The target was a bacterial DUF402 domain-containing protein.

Target sequence: MLTKDDRERVIRHAPILRFDEREPFMPVKVGVEVFRKPERSPSFPRIVDVPQNASYTVEYAIWWDWDIQHLYELEHVWISVDGEDKVVNVEASWHGTYRRFPFWKEEEGHPVLYSQPGKHALAFDPREFPVMDTIEACTSQAGSMGLLVKDFFVKEFPAKTKDLDRAVESYLKAKAFQPTFKFEKVYRFPDDAFMNWHELKEYIPKRVREIVNQLSLQKQK

Starting nanobody, numbered sequentially along the chain: EVQLVESGGGLVQAGGSLRLFCAASGFTFSNDVVAWLRQAPGKRREWVALILGDGSTLYADSVKDRFTISRDNAKNTVSLQMNSLKPEDTAIYFCARFPLGGSALWGQGTQVTVSS

Predicted structure:
């Protein structure tokens, strides 16, 4: 459970996300952790940095339900803030690892990040996205991966079966889209999107099971 | 010992040119993101140009078409060609490497002064 002060810090500096105009998936929930010294992340394979010029770093584990290729989507942002309430560092997950942004834009203390169409990898500038790979993922590869089961959730997730993967693929093919690479759909997290990581970790398997049940009912049509 | 060392700074008249160099020792640039940033007195550090892992380049609007970043893997250097310099380009210029999975590495900086 977040303290009142930590909740205010999390909301004040939460990233603003810019999406492709046709992006079908928006974030659902955000698990957060506040670090006052370098420590191992509970949700990502790294030690979270707190730079010498920062008072704390907030880890935002952002849950989408869906990537265009699969069921399950969790991406990370790390935002470090100094004693004068200024953002001094931004890092994000990128294809299984993480990186520091060389720069970022801000709106009222909120770093602005760009989300890869359909895949939701996070960039400081949309020119970073591999255009042809992104188009392929959002079109011909939609739904191709079915349910994605991460090691972290192996015991809590439903079994990955051919029938489930086909249901996921059918759903995601209906969401296939041609990216525009115009990032004019702006997303700001509502205040009730934030929970601590432990709460999000419990939420994700329940949400995935709910989605799987809904897909089973729709498949009866 | 891993280091970045900038060179090529100096005093130049408005409209002139300079070429900055960033040399890596103790590692190779390879496919890392490498950026030039600058900081004028009393201002926040701002990005100027960067070269991505695939060789793509990005420029701040204020320097586009005047500055060119390039990477020479054989010499293990990144350079910044600065043309049509203006007094507002006066700053300390830093080279920085941004690897996947790890801390950014910064050079000490090199002073560029453009006289009006």
């Amino acid at each position: 459970m977040l303290t009142k002060d930590d909740r205010e810090r999390v909301i004040r500096h939460a990233p603003i996300l810019r999406f492709d105009e046709r992006e079908p998936f928006m974030p659902v929930k955000v698990g957060v952790e506040v670090f006052r010294k370098p420590e191992r992340s509970p949700s990502f394979p790294r030690i979270v940095d707190v730079p010498q010029n920062a008072s704390y770093t907030v880890e935002y584990a952002i849950w989408w339900d869906w990537d265009i290729q699969h069921l399950y989507e969790l991406e990370h942002v790390w935002i470090s803030v100094d004693g004068e309430d200024k953002v001094v560092n931004v890092e994000a997950s990128w294809h299984g690892t993480y990186r520091r942004f060389p720069f970022w834009k801000e709106e009222e203390g909120h770093p602005v990040l760009y989300s890869q169409p359909g895949k939701h990898a996070l960039a400081f500038d949309p020119r970073e996205f591999p255009v042809m790979d992104t188009i392929e993922a959002c079109t011909s590869q939609a739904g191709s991966m079915g349910l994605l089961v991460k090691d972290f959730f192996v015991k809590e997730f439903p079994a990955k079966t051919k029938d489930l993967d086909r249901a996921v693929e059918s759903y995601l093919k209906a969401k296939a889209f041609q990216p525009t690479f115009k990032f004019e759909k702006v997303y700001r997290f509502p205040d009730d999107a934030f929970m601590n990581w432990h709460e999000l970790k419990e939420y994700i398997p329940k949400r995935v099971r709910e989605i799987v049940n809904q897909l089973s009912l729709q498949k009866q049509k | 010992e891993v280091q970045l060392v900038e060179s090529g700074g100096g005093l130049v008249q408005a409209g002139g040119s300079l070429r900055l160099f960033c040399a890596a020792s103790g590692f190779t640039f390879s496919n890392d993101v490498v950026a030039w940033l600058r900081q004028a007195p009393g201002k926040r550090r701002e990005w100027v140009a960067l070269i991505l892992g695939d060789g793509s380049t990005l420029y701040a609007d204020s320097v586009k078409d005047r500055f060119t970043i390039s990477r020479d893997n054989a010499k293990n250097t990144v350079s910044l060609q600065m043309n049509s310099l203006k007094p507002e380009d006066t700053a300390i210029y830093f080279c920085a490497r941004f690897p996947l999975g790890g801390s950014a590495l910064w050079g000490q900086g090199t002073q560029v002064t453009v006289s009006s």

All structures and effects on binding were computed rather than measured.

## Variant 1

A35W+G101K+A104G strongly underperformed the starting design in silico. Binder G101 had formed a backbone-to-backbone hydrogen bond with target Y98, and A104, also in CDR3, had rested against target R100, while A35 in CDR1 had no stable contact. The variant could not be placed reliably, and the edits' effects could not be separated.

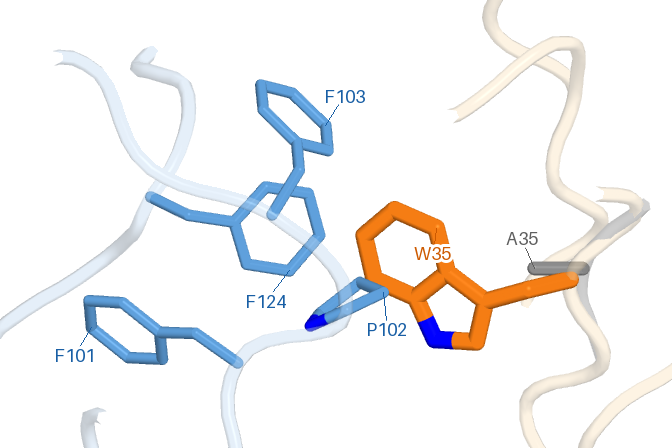
A35W is overlaid on the earlier pose near target F101, P102, F103 and F124, with the old side chain gray, the new one orange and target residues blue. In every panel, a dashed line is a polar contact in that particular model; the text follows the consensus of the predictions, so the two can differ.

## Variant 2

L52W+G101S was predicted to be highly deleterious. Binder L52 in CDR2 had lain against target E128, but the variant had no dependable binding mode. Tryptophan may have been too bulky, or serine may have disturbed the backbone pairing with target Y98.

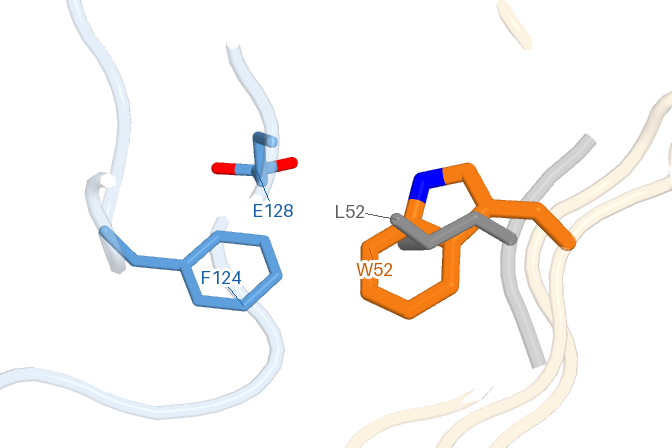
L52W is overlaid on the earlier pose beside target F124 and E128.

## Variant 3

With L100E, predicted binding was sharply reduced. The CDR3 leucine had contacted target T97 and R99, and its replacement left the complex poorly defined. Although glutamate can pair with arginine, this site appeared to favor a nonpolar side chain.

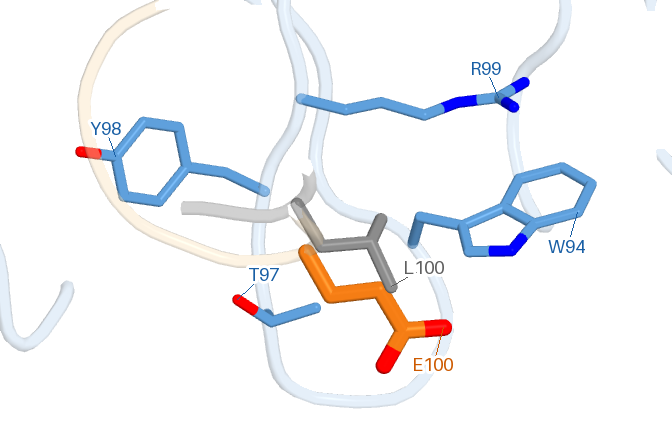
L100E is shown with target W94, T97, Y98 and R99.

## Variant 4

F29S+V33I+A104P was expected to enhance affinity and became the working design. In CDR1, binder I33 reached target R99 and F124, where the shorter valine had made no lasting contact, while position 29 remained uninvolved. P104 kept alanine's contact with target R100 and may have stiffened CDR3. Added packing and rigidity were both plausible contributors, but neither was isolated.

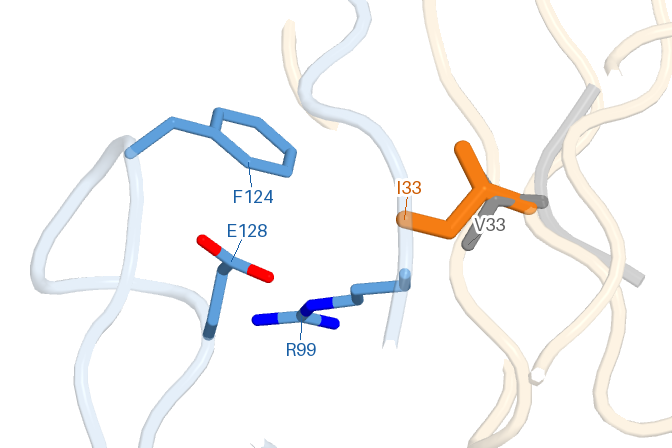
V33I is shown with target R99, F124 and E128.

## Variant 5

L50V+L100Q was predicted to diminish binding greatly. Binder L50 in CDR2 had met target F103 and F124, and L100 had met target W94, T97 and R99. The nanobody now adopted a different pose, with V50 against target I135 and Q100 hydrogen-bonded to the backbone of target A176. Shortening one leucine and making the other polar may have weakened the original hydrophobic fit.

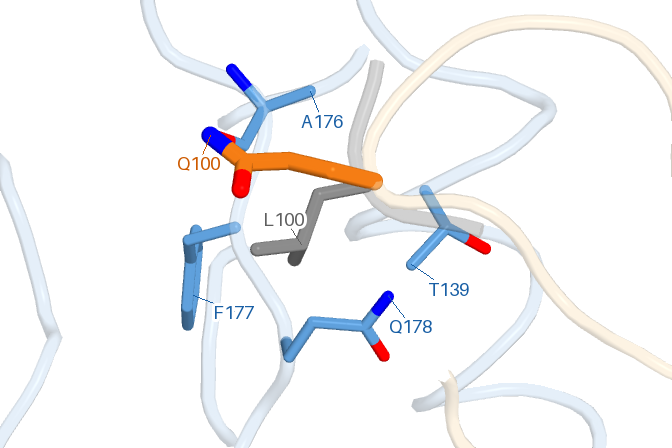
L100Q is shown near target T139, A176, F177 and Q178, with the old binder overlaid on the new pose.

## Variant 6

P104Y fell far short of the working design in silico. Proline had sat against target R100, whereas the tyrosine variant had no credible placement. The larger ring may have fitted poorly, or the loop may have needed proline's constraint.

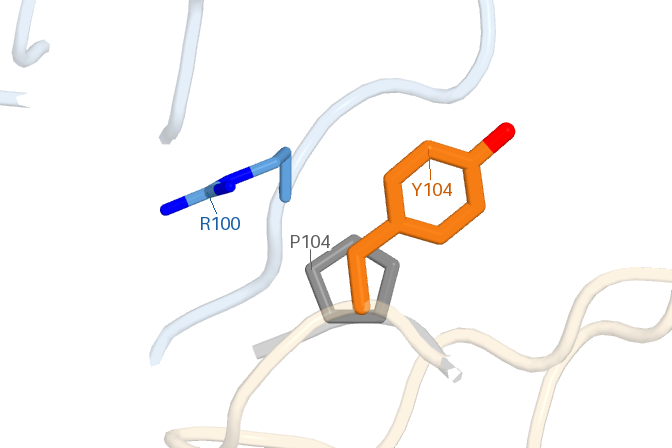
P104Y is overlaid on the earlier pose beside target R100.

## Variant 7

L50Y+G102S improved predicted binding, and both edits were carried forward. Binder Y50 retained the contacts with target F103 and F124 and also reached target D125, forming a hydrogen bond. Binder L52 gained contacts with target D125 and R127, and S56 with R127, while L58 largely withdrew from both. In CDR3, S102 only grazed target Y98, as glycine had. Tyrosine's ring and hydroxyl seemed well suited to this aromatic and acidic patch, although L50Y was not tested alone.

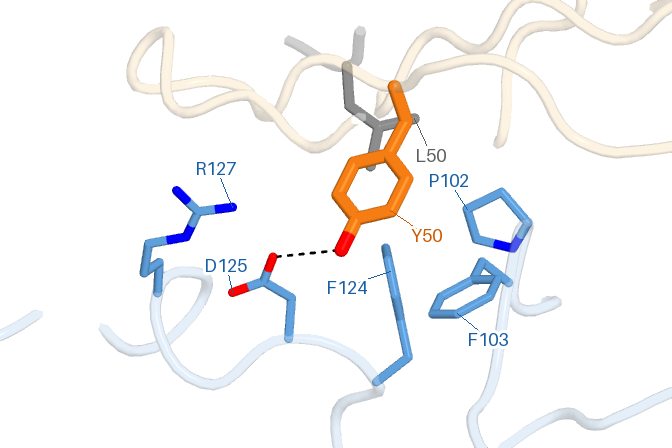
L50Y is shown with target P102, F103, F124, D125 and R127.

## Variant 8

Y50W+L52D+S56Q was expected to reduce affinity severely. These CDR2 positions had covered target F103, F124, D125, R127 and E128, and no reliable complex emerged after the change. Possible causes included the loss of the tyrosine hydroxyl and the placement of an aspartate near the acidic target residues D125 and E128.

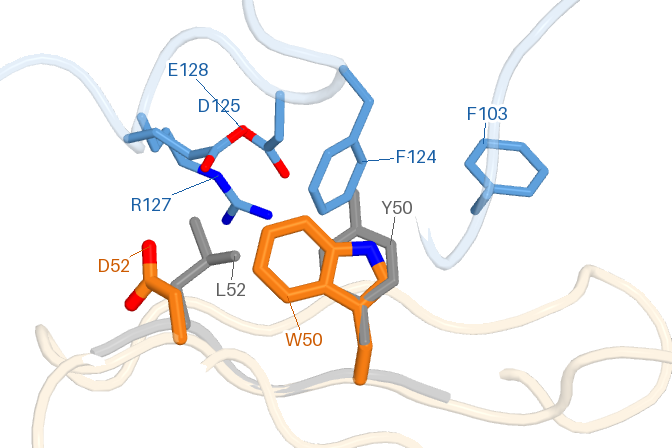
Y50W and L52D are overlaid on the earlier pose near target F103, F124, D125, R127 and E128.

## Variant 9

P104Q was predicted to be strongly deleterious. Glutamine still touched target R100, but the pose shifted: binder L52 lost target D125 and R127, and S56 lost R127. Together with P104Y, this suggested that proline helped to orient the nanobody, with consequences as far away as CDR2.

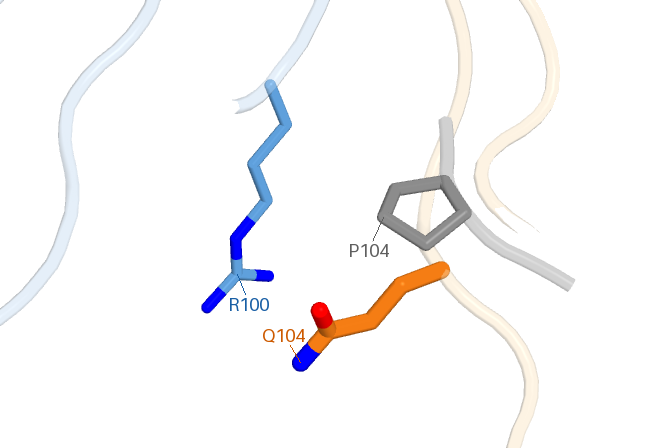
P104Q is shown beside target R100.

## Variant 10

Predicted binding dropped steeply with Y50D+D54E+S102G, and the pose became uncertain. Binder D54 in CDR2 and S102 had only brushed target R127 and Y98, respectively. Y50D was the likeliest cause, since it removed the ring from target F103 and F124 and put a negative charge near target D125, but the other edits could not be excluded.

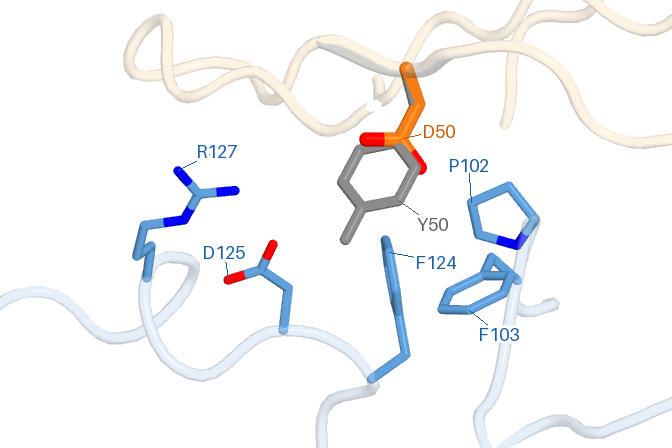
Y50D is overlaid on the earlier pose near target P102, F103, F124, D125 and R127.

## Variant 11

D54S underperformed by a wide margin in silico. Unlike the peripheral aspartate, serine hydrogen-bonded to the backbone of target R127 and touched target E128. Binder I33 also gained target P102, and L58 regained R127. However, the hydrogen bonds from binder Y50 to target D125 and from the binder T57 backbone to target R127 disappeared, as did the L52 contact with D125. The new interactions apparently did not compensate for those lost nearby.

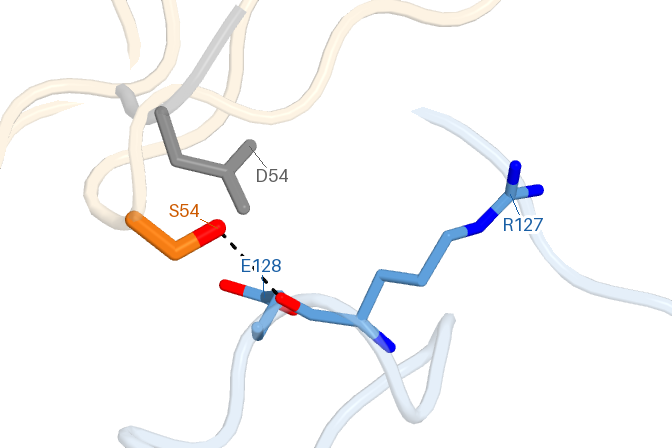
D54S is shown with target R127 and E128.

## Variant 12

D54S+S56I was expected to lower affinity substantially. Here binder S54 made no persistent contact, and I56 lay against target R127 as serine had. Binder L58 again gained target R127, while L52 again lost target D125. These recurring changes suggested that D54 supported the arrangement of CDR2 despite its marginal contact.

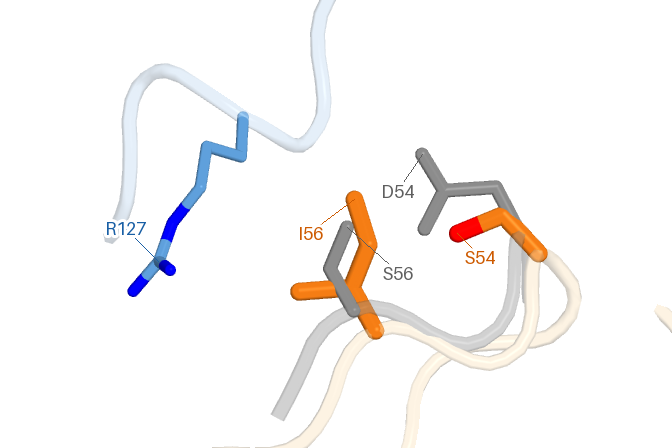
S56I and D54S are shown near target R127.

## Variant 13

For F98I+P104K, predicted binding was greatly reduced, and no trustworthy pose was obtained. Binder F98 in CDR3 had spanned target R100, F101 and P102, a surface that isoleucine might cover less well. Lysine also replaced the constraining proline with a positive charge near target R100, so either edit could have been responsible.

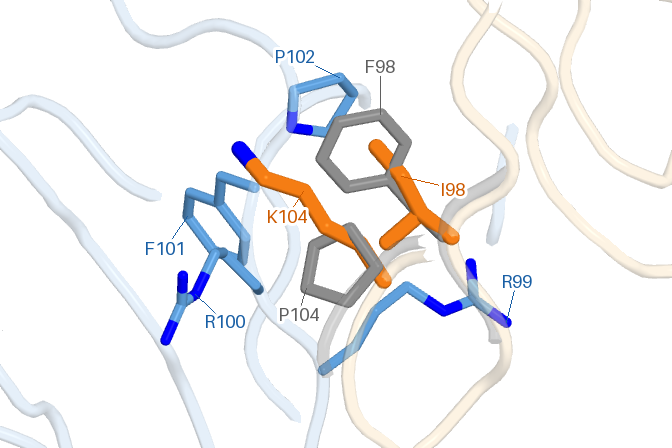
F98I and P104K are overlaid on the earlier pose near target R99, R100, F101 and P102.

## Variant 14

L58V+P99F was predicted to diminish binding markedly, and the variant's placement was unresolved. Binder L58 had only skimmed target F103 and R127, and P99 only target Y98 and R99, so lost contacts explained little. Removing the proline may instead have altered the shape of CDR3.

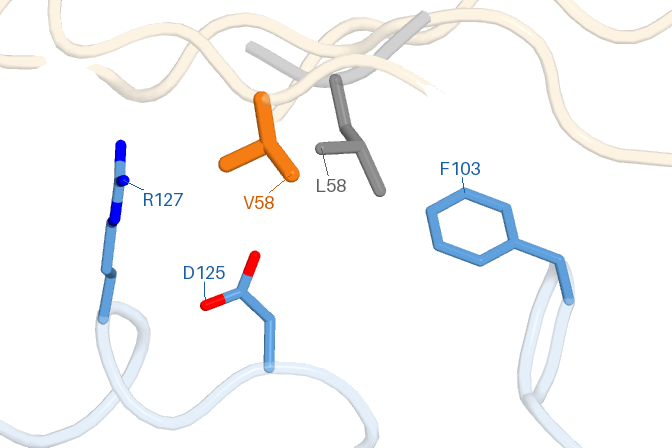
L58V is shown with target F103, D125 and R127.

## Variant 15

G101R+P104R performed far worse in silico, without a well-defined complex. The backbone of binder G101 had hydrogen-bonded to target T97 and Y98, and P104 had adjoined target R100. The arginines may have disrupted the loop's geometry or been repelled by target R99 and R100.

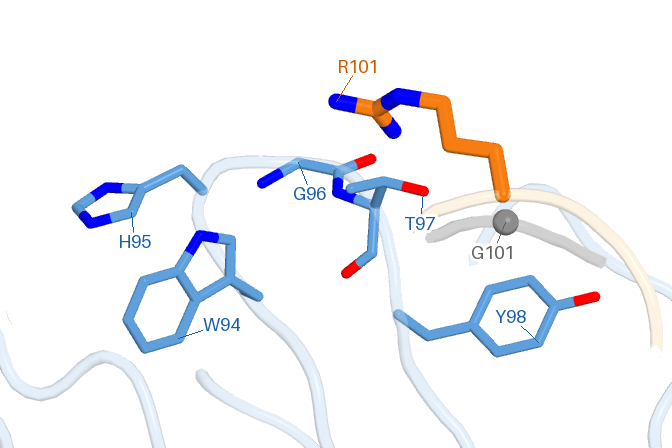
G101R is overlaid on the earlier pose near target W94, H95, G96, T97 and Y98.

## Variant 16

L58D was predicted to boost binding and was incorporated into the working design. The CDR2 leucine had made only glancing contact with target F103 and R127, and the aspartate lay close to the like-charged target D125. The contacts therefore did not explain the gain, although a polar residue may have suited the edge of the interface.

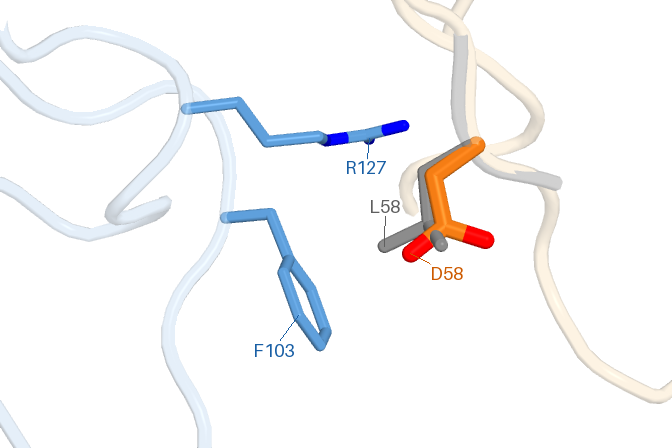
L58D is shown with target F103 and R127.

## Variant 17

G101L was predicted to be severely deleterious. The backbone hydrogen bonds to target T97 and Y98 vanished, and leucine found no stable partner. Binder I33, Y50 and L52 lost target R99, D125 and E128, respectively, while binder A35 and F98 gained target F103, and D58 formed a salt bridge with target K105. This isolated edit suggested that pairing with the target strand depended on glycine's small size or backbone freedom, consistent with the lysine, serine and arginine variants.

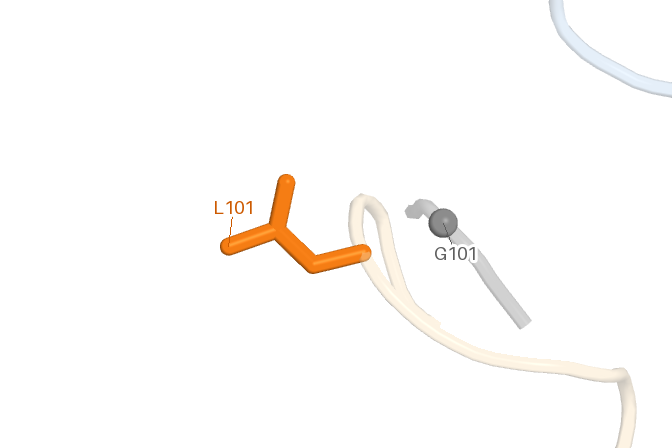
G101L is shown with the old binder overlaid on the new pose and no target residue near enough to be drawn.

## Preferences of the target

The best design was variant 16, carrying F29S+V33I+L50Y+L58D+G102S+A104P. It far outperformed the starting nanobody in silico, and its interface was modelled with confidence.

Final sequence: EVQLVESGGGLVQAGGSLRLFCAASGFTSSNDIVAWLRQAPGKRREWVAYILGDGSTDYADSVKDRFTISRDNAKNTVSLQMNSLKPEDTAIYFCARFPLGSSPLWGQGTQVTVSS

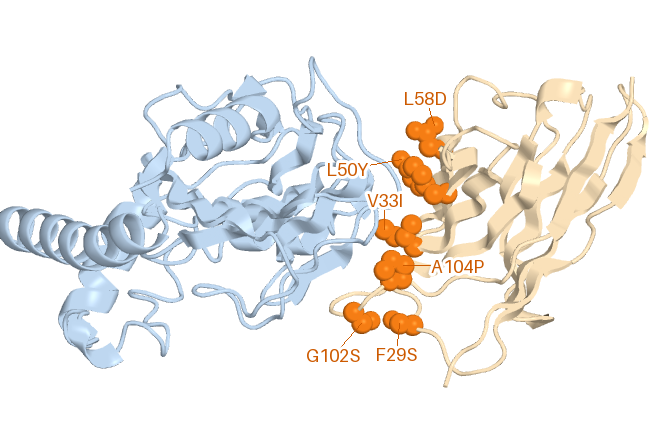
The final complex is shown with the target pale blue, the binder pale orange and side chains that differ from the start as orange spheres.

Along the target strand, the predictions favored glycine at binder position 101 for backbone bonding to target T97 and Y98, and nonpolar leucine at 100 against target W94, T97 and R99. Proline was preferred at 104, beside target R100, and aromatic binder F98 covered target R100, F101 and P102.

On the adjacent surface, the favored designs placed hydrophobic binder I33 against target R99 and F124, and framework W47 against target F103. Tyrosine at 50 combined aromatic contact with target F103 and F124 and a hydrogen bond to target D125. Binder L52, S56 and the T57 backbone engaged target R127, with L52 also reaching D125 and E128. Aspartate was preferred at the peripheral binder positions 54 and 58.

The predictions argued against adding a side chain at binder position 101, placing polar residues at 100, exchanging P104 for larger residues, or replacing D54 with serine. Changes to Y50, L52, F98 and P99 were also disfavored, though only in combination with other edits.